Substitutions in a minibinder against a Pseudonocardia CBS domain-containing protein

The target was a CBS domain-containing protein from Pseudonocardia, possibly one domain of it: MPPMVESATPADPVKKIMAELVATVGYDESLRSVAQELVADEVGAVVVTSTGEPLGLISERDLVTVEATGGDLDTRQAADVMTTDLVTARREDSIESVGRLMLDAGVRHIVIKDGDDMVGLVSMRDVLAVLLEPPVSA

The starting design was an 85-residue minibinder: MNFNFLMYDIIRELVKEFEKEFEKYYAKYGDIEEYLELFKEGFEKIVKQLPNLTPEQEEYLKKLYDHFRRRLYRFMKREIKKLKQ

Co-folded model of the target and the binder:
């Protein structure tokens, strides 16, 4: 489990709280395998890859949508369901601005980039933890 | 960028292999600390084959190891609990 983010403020760059260990699944894995990986890694979203190349994102919410619309987790594959039109931010963007982007875009996860490289992932829960954490003596 | 995702994929496959083999190992030897050491050795063998690591790549690999070691530990604890009913 990554350490809790402490001392971060909403004005700090998002790289301070982002998850650098971005959980992945292969593009041809079943959605049941995706669900198992979300549980095993204790994360809300995974990046879908092909030989290390990031292709898209699948969240817990996406799996719920598949179940709710009658899909079968054993027969559907990650590539069939993943979101490829990713909402992104730069690693130097403020935590507050990333939170606003989540609200404006209606997403719970933001991919963090450094140039063209995906370098991290941040969740709405990560942002909320910063906004609600009581300040500690500096 | 591709280094981190590629290494995540590779070590994820390693840990899945260890998860798959745990019940047989535990039934025979009953030693979770030794099993974690075997995982560490497997990780180190893979890393040893990587040329010219940057300091950032080394830092990522340390975090990657810690992450998957914790995952394997949690898995083993759950499996042992199932065996004890």
């Amino acid at each position: 489990m990554p350490p809790m983010v402490e001392s971060a403020t909403p004005a700090d760059p998002v790289k301070k709280i982002m998850a650098e260990l971005v959980a992945t699944v292969g593009y041809d894995e079943s959605l049941r395998s995706v669900a198992q990986e979300l549980v095993a890694d204790e994360v809300g979203a995974v990046v879908v890859t092909s030989t290390g190349e990031p292709l898209g994102l699948i969240s817990e919410r996406d799996l719920v949508t598949v179940e709710a619309t009658g899909g079968d987790l054993d027969t559907r594959q990650a590539a069939d369901v993943m979101t490829t039109d990713l909402v992104t931010a730069r690693r130097e963007d403020s935590i507050e601005s990333v939170g606003r982007l989540m609200l404006d875009a209606g997403v719970r996860h933001i991919v963090i980039k450094d140039g063209d490289d995906m370098v991290g992932l941040v969740s709405m829960r990560d942002v909320l933890a910063v906004l609600l954490e009581p300040p500690v003596s500096a | 960028m591709n280094f981190n995702f590629l290494m995540y994929d590779i070590i994820r496959e390693l840990v899945k292999e260890f998860e798959k083999e745990f019940e047989k190992y535990y039934a025979k030897y009953g030693d979770i600390e030794e099993y974690l050491e075997l995982f560490k050795e497997g990780f180190e063998k893979i890393v040893k084959q990587l040329p010219n690591l940057t300091p950032e790549q080394e830092e990522y690999l340390k975090k990657l190891y810690d992450h998957f070691r914790r995952r394997l530990y949690r898995f083993m604890k759950r499996e042992i609990k199932k065996l004890k009913q």

The site combined a largely nonpolar patch on the target, including Leu21, Val22, Ala23, Thr24 and Pro54, with an acidic border of Glu20, Glu29, Glu37, Asp41 and Glu42. The binder met it with its first and third helices. All structures and outcomes were computed, not measured, with each effect found by comparing predicted interfaces. Each variant was made from, and compared with, the best design so far, called the parent.

The first variant changed binder tyrosine 8 to lysine and arginine 70 to aspartate. In the first helix, Tyr8 had rested on target Val22, Ala23 and Thr24 and hydrogen bonded to Asp41, while Arg70, in the third, had no lasting contact. The pair was predicted to bind far worse, and the binder could no longer be placed reliably. Replacing a ring with a charge on a nonpolar patch was a plausible cause, though neither substitution was tested alone.

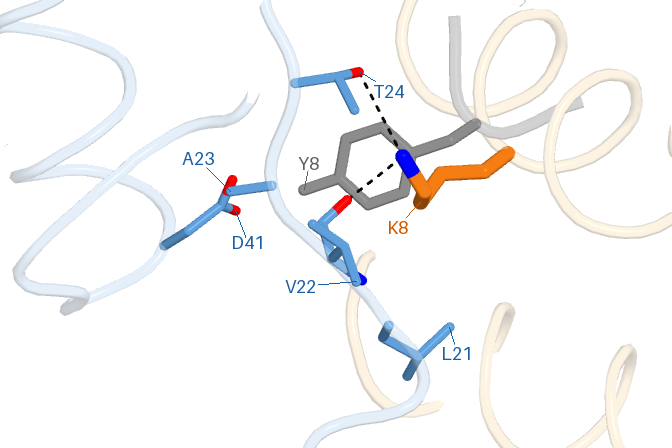
Tyrosine 8 to lysine, with the old side chain in gray, the new in orange, and target Leu21, Val22, Ala23, Thr24 and Asp41 in blue. Each close-up shows one of several predicted models, with close polar atoms joined by dashes; the discussion ignores those that don't recur across predictions.

Binder leucine 6, a first-helix residue that only grazed target Thr51 and Gly52, was changed to phenylalanine. Predicted binding stayed about the same, and the parent was kept. The ring merely brushed Gly52, apparently finding little extra surface to cover.

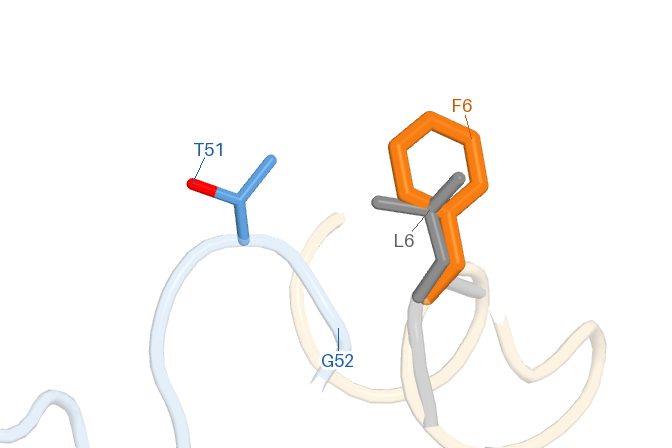
Leucine 6 to phenylalanine beside target Thr51 and Gly52.

Next came binder aspartate 9 to glutamate with arginine 71 to glycine. From the first helix, Asp9 had hydrogen bonded to target Thr24, Thr49 and the Gly52 backbone. From the third, Arg71 had formed salt bridges with target Glu37 and Asp41 and leaned on Ala40. The modelled interface deteriorated sharply. Glu9 kept the Gly52 bond and lay against Thr51, but Gly71 held nothing. Binder Leu64 also left target Leu21, while binder Tyr8 gained a bond to Glu37. The lost salt bridges probably mattered, although the substitutions were not separated.

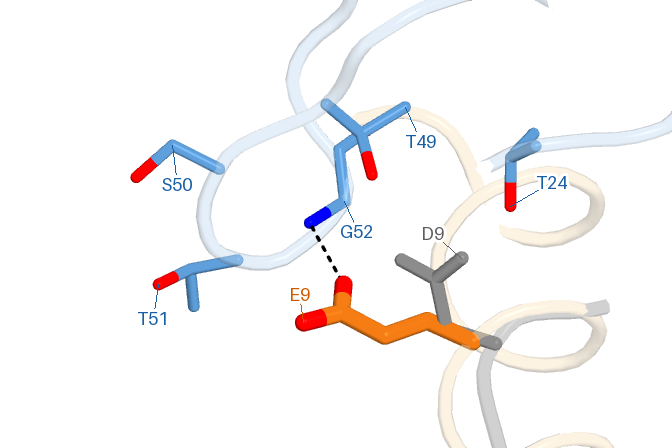
Aspartate 9 to glutamate near target Thr24, Thr49, Thr51 and Gly52.

Binder phenylalanine 5 to leucine was paired with aspartate 31 to glutamate. Phe5, in the first helix, had sat among target Val22, Thr24, Val47, Gly52, Pro54 and Met118, whereas Asp31 lay in a loop without a steady partner. This variant was predicted to bind better and became the parent. Leu5 kept all those neighbours except Val47, and Glu31 stayed unengaged. Binder Leu6 settled onto target Thr51, while binder Asp9 lost its bonds to Thr24 and Thr49 and approached the like-charged Glu29. Leucine may have fitted the patch more comfortably, but the contacts did not clearly explain the gain.

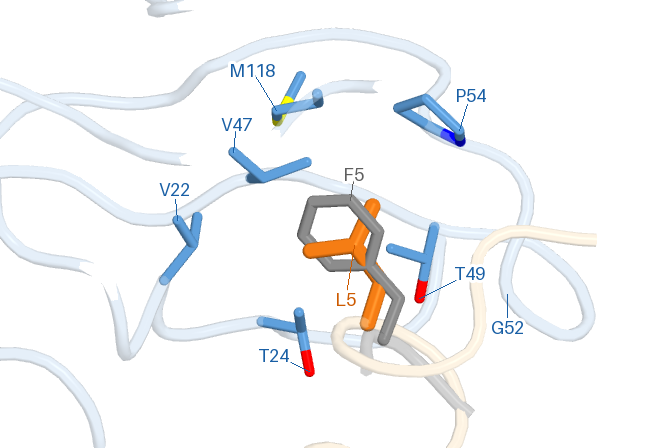
Phenylalanine 5 to leucine among target Val22, Thr24, Val47, Pro54 and Met118.

Another variant combined binder methionine 1 to lysine with tyrosine 60 to glutamine. The terminal Met1 had skimmed target Thr51, Gly52 and Glu53, and Tyr60, in the third helix, had covered target Leu21. The modelled interaction got weaker. Lys1 only brushed target Glu53 and Asp117, and Gln60 scarcely reached Leu21, suggesting that a smaller, polar side chain gave up useful hydrophobic contact.

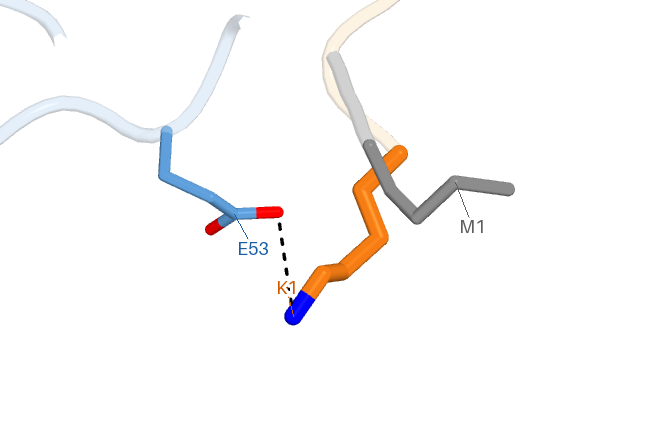
Methionine 1 to lysine beside target Glu53.

Binder arginine 71, the partner of target Glu37, Ala40 and Asp41, was then changed to tryptophan alone. The result was a far poorer predicted binder, with no dependable placement on the target. A bulky neutral ring cannot form salt bridges, so this acidic spot probably needed the charge and reach of arginine.

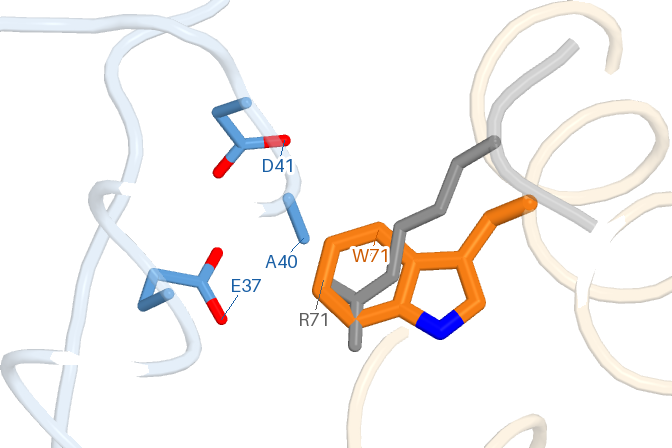
Arginine 71 to tryptophan by target Glu37, Ala40 and Asp41.

Binder aspartate 9 to glutamate was tried with arginine 12 to alanine, both in the first helix. In this parent Asp9 lay near target Glu29, while Arg12 bonded to the target's Thr24 backbone and formed salt bridges with Glu29 and Glu37. The combination was predicted to weaken binding. Glu9 gained hydrogen bonds to target Thr49 and the Gly52 backbone and touched Thr51, but Ala12 made no steady contact. Losing the arginine's network seemed to outweigh those additions.

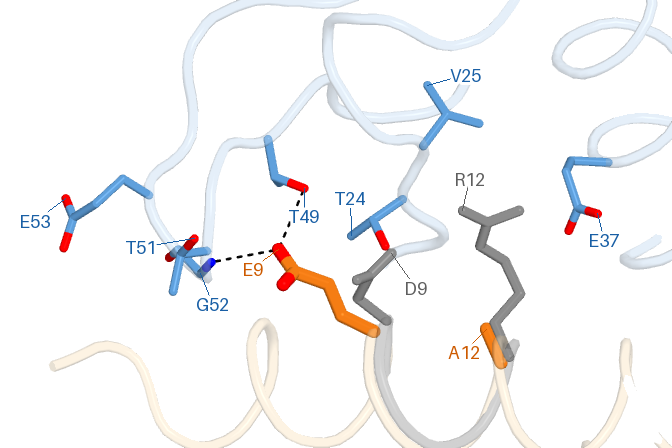
Aspartate 9 to glutamate and arginine 12 to alanine near target Thr24, Glu37, Thr49 and Gly52.

Binder methionine 1 to proline came with lysine 16 to arginine. Met1 had only glancing contacts around target Gly52, and Lys16, in the first helix, had a salt bridge with target Glu29. The modelled interface improved, and both substitutions were carried forward. Pro1 had no stable contact, but Arg16 bridged to both Glu29 and Glu37 and hydrogen bonded to target Ser33. Binder Asp9 again bonded to Thr24, Thr49 and Gly52, while binder Arg12 lost its Glu37 bridge and binder Leu5 slipped off Thr24. Arginine's broad guanidinium group can serve several partners at once, a likely advantage here, though proline may have contributed.

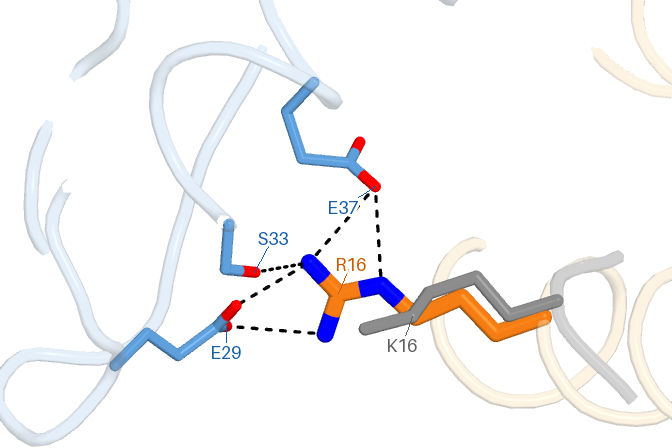
Lysine 16 to arginine facing target Glu29, Ser33 and Glu37.

The next variant changed binder asparagine 2 to methionine and arginine 71 to tyrosine. Asn2, in the opening loop, had hydrogen bonded to the backbone of target Met118, and Arg71 still paired with Glu37 and Asp41. The modelled interaction got much weaker, and no trustworthy bound arrangement emerged. This matched the other replacements of Arg71, so any separate cost of Met2 remained unknown.

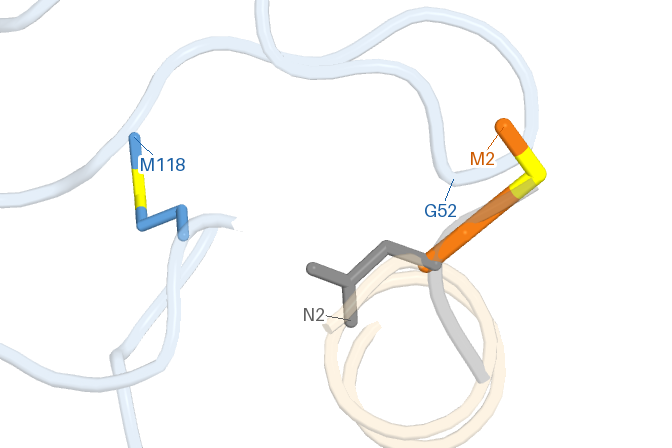
Asparagine 2 to methionine, overlaid on the parent's pose, near target Gly52 and Met118.

Binder leucine 83, late in the third helix and without a regular target partner, was changed to alanine. Predicted binding was essentially unchanged, and the parent stayed. Ala83 was equally unengaged, as expected away from the site.

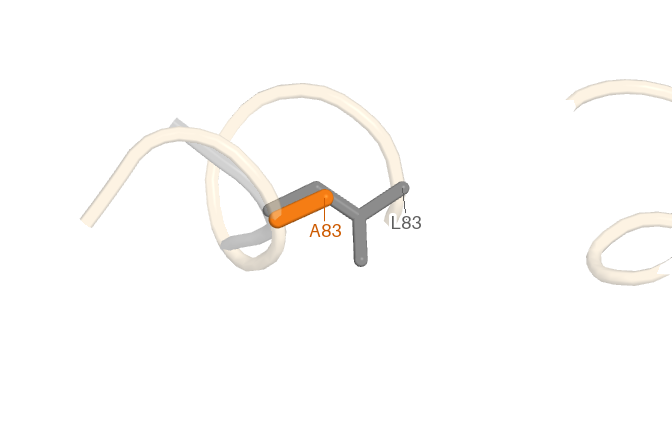
Leucine 83 to alanine, with no target residue close enough to draw.

Binder tyrosine 8 was changed to phenylalanine. Its ring had lain across target Leu21, Val22, Ala23 and Thr24, with a hydrogen bond to Asp41. This single substitution was predicted to strengthen binding and entered the parent. Phe8 kept the packing without the bond, binder Leu5 returned to Thr24, and binder Lys63 came off Leu21. The ring seemed to be what counted, and the hydroxyl may have cost more to withdraw from water than its bond repaid.

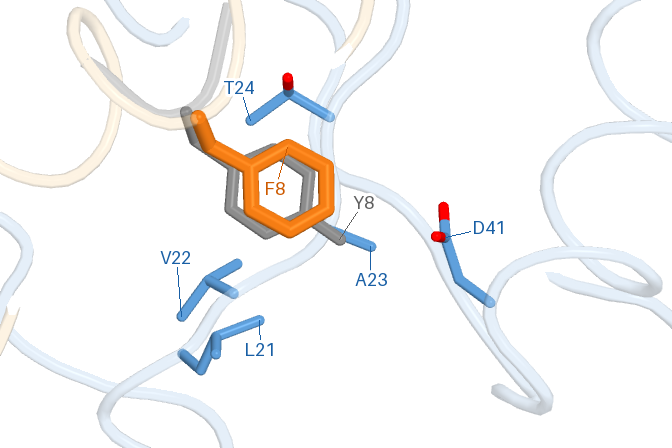
Tyrosine 8 to phenylalanine with target Leu21 through Thr24 and Asp41.

Binder glutamate 41 to lysine was combined with arginine 74 to lysine. Glu41, in the second helix, had no steady target contact. Arg74, in the third, had bonded to the backbone of target Ala40 and lain along Glu42 in a salt bridge. The variant was predicted to bind worse. Lys41 remained unengaged and Lys74 kept only the salt bridge, suggesting that charge alone did not replace arginine's hydrogen bonding and packing.

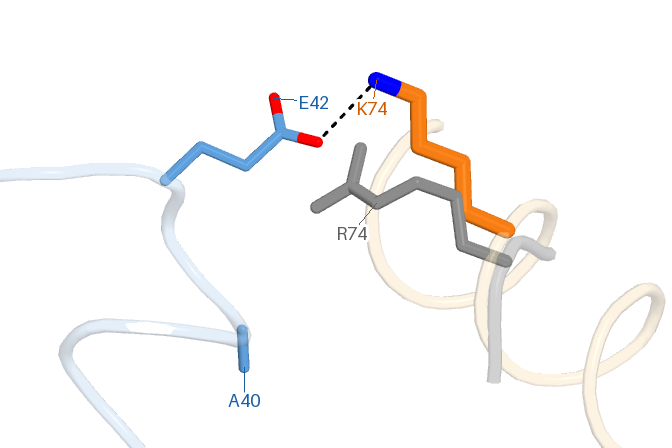
Arginine 74 to lysine beside target Ala40 and Glu42.

Binder isoleucine 80, a third-helix residue outside the interface, was changed to valine. The modelled interaction held about level, and the substitution was not kept. Val80 likewise found no target partner.

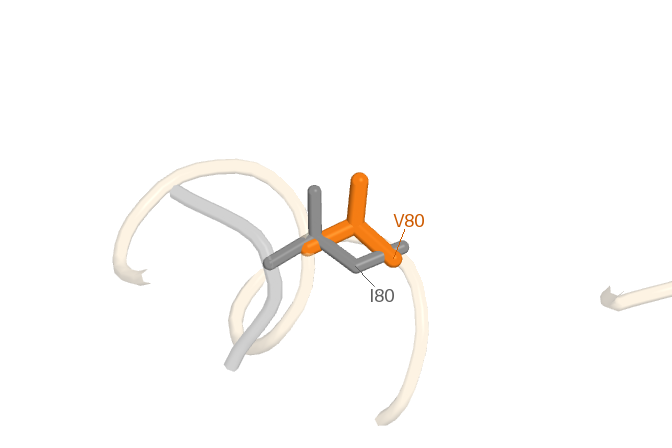
Isoleucine 80 to valine, with no target residue near enough to show.

Binder leucine 6 to phenylalanine was tried again, now with tyrosine 26 to glycine. Leu6 by then rested against target Thr51 and Gly52, while Tyr26, farther along the first helix, had no lasting contact. Predicted binding hardly moved, and the parent remained. Phe6 touched the same residues and Gly26 none, so either hydrophobic side chain appeared adequate at position 6.

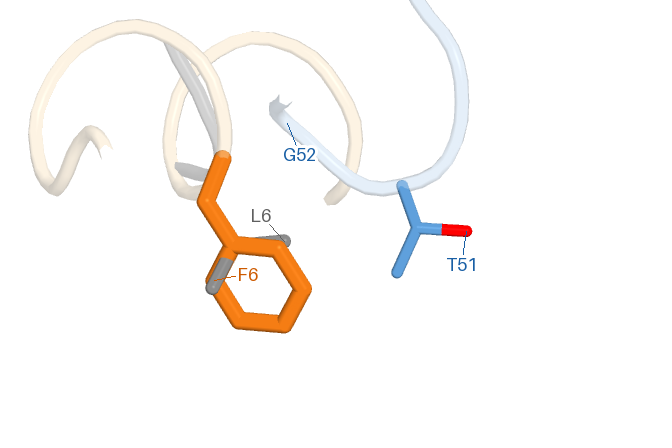
Leucine 6 to phenylalanine next to target Thr51 and Gly52.

Binder glutamate 13 to leucine accompanied phenylalanine 68 to histidine. In the first helix, Glu13 had sat near the like-charged target Glu29, and in the third, Phe68 had grazed target Asp41. The variant was a comparable predicted binder and was not adopted. Leu13 had no steady partner, and His68 still grazed Asp41. Binder Arg12 and Lys63 gained packing on target Thr24 and Leu21 respectively, but binder Leu5 left Gly52, and Asp9 lost its bonds to Thr49 and Gly52. These losses may have offset any relief from repulsion.

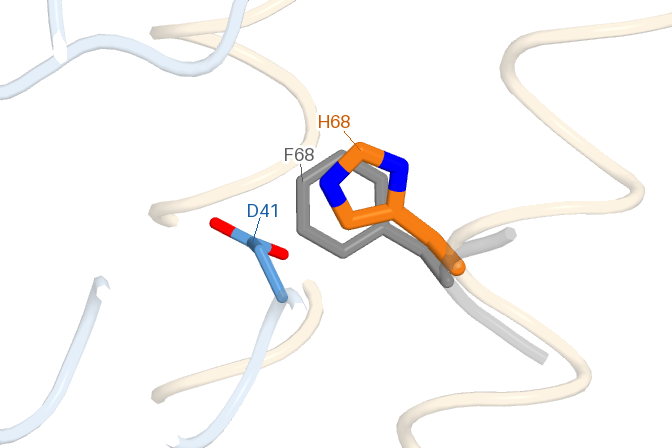
Phenylalanine 68 to histidine near target Asp41.

Binder phenylalanine 8 to tyrosine was paired with leucine 64 to lysine. Phe8 had covered target Leu21 through Thr24, and Leu64, in the third helix, had pressed on Leu21. The modelled interface deteriorated greatly, leaving the binder's position uncertain. Because earlier parents had docked with Tyr8, suspicion fell mainly on the charge placed against hydrophobic Leu21.

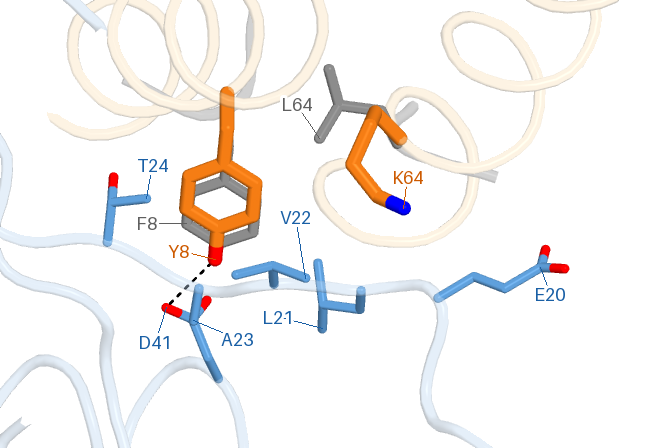
Phenylalanine 8 to tyrosine and leucine 64 to lysine with target Glu20 through Thr24 and Asp41.

Binder phenylalanine 8 to leucine came with arginine 12 to lysine. Phe8 had covered the same stretch, while Arg12 had hydrogen bonded to target Thr24 through both that residue's backbone and side chain, lain against Val25 and Glu37, and paired with Glu29. The variant was predicted to bind far worse. Leu8 reached only Thr24, and Lys12 lost Val25 and the side-chain bond while keeping the rest. Binder Leu5 also left target Val22 and Thr24, and binder Leu6 left Thr51. Together, the smaller side chains appeared to loosen the seating of the first helix.

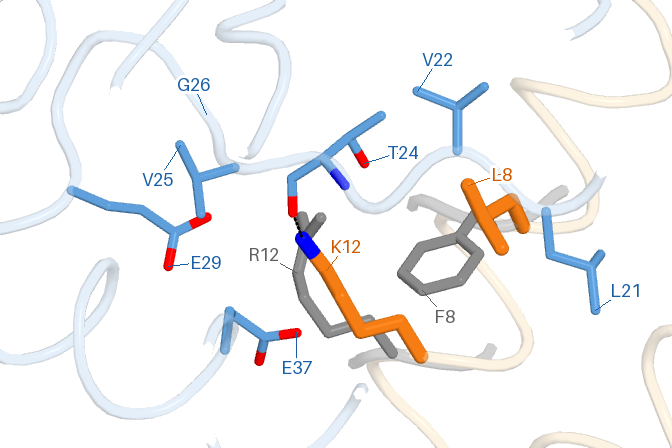
Phenylalanine 8 to leucine and arginine 12 to lysine near target Leu21, Val22, Thr24, Val25, Glu29 and Glu37.

The best design carried Pro1, Leu5, Phe8, Arg16 and Glu31, had a confidently modelled interface, and was predicted to bind far better than the start: PNFNLLMFDIIRELVREFEKEFEKYYAKYGEIEEYLELFKEGFEKIVKQLPNLTPEQEEYLKKLYDHFRRRLYRFMKREIKKLKQ

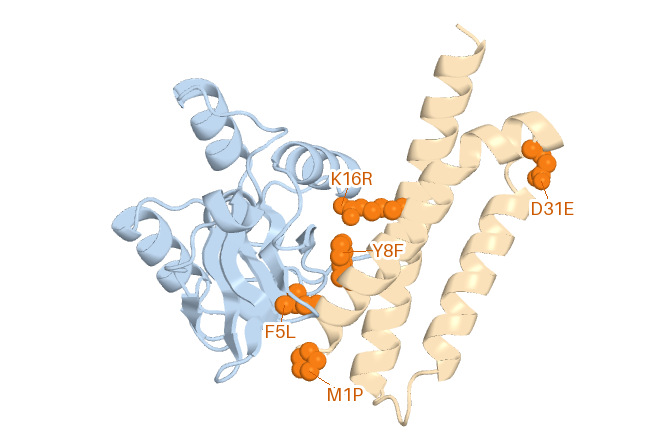
The final complex, with the target pale blue, the binder pale orange, and side chains that differ from the start as orange spheres.

On the target's nonpolar patch, the predictions favored hydrophobic binder side chains: phenylalanine over tyrosine at position 8, probably leucine at 5, and Tyr60 and Leu64 against target Leu21. Along the acidic border they favored arginines, with binder Arg12 and Arg16 facing target Glu29 and Glu37, Arg71 facing Glu37 and Asp41, and Arg74 facing Glu42. Of these preferences, only those at positions 8 and 71 were isolated by single substitutions.

Binder position 6 accepted leucine or phenylalanine, positions 80 and 83 tolerated smaller residues, and the hydrogen bonds of Asp9 did not consistently track predicted binding. The predictions argued against removing Arg71, putting polar or charged residues on the nonpolar patch, giving up the ring at position 8, or trading interface arginines for lysine or alanine.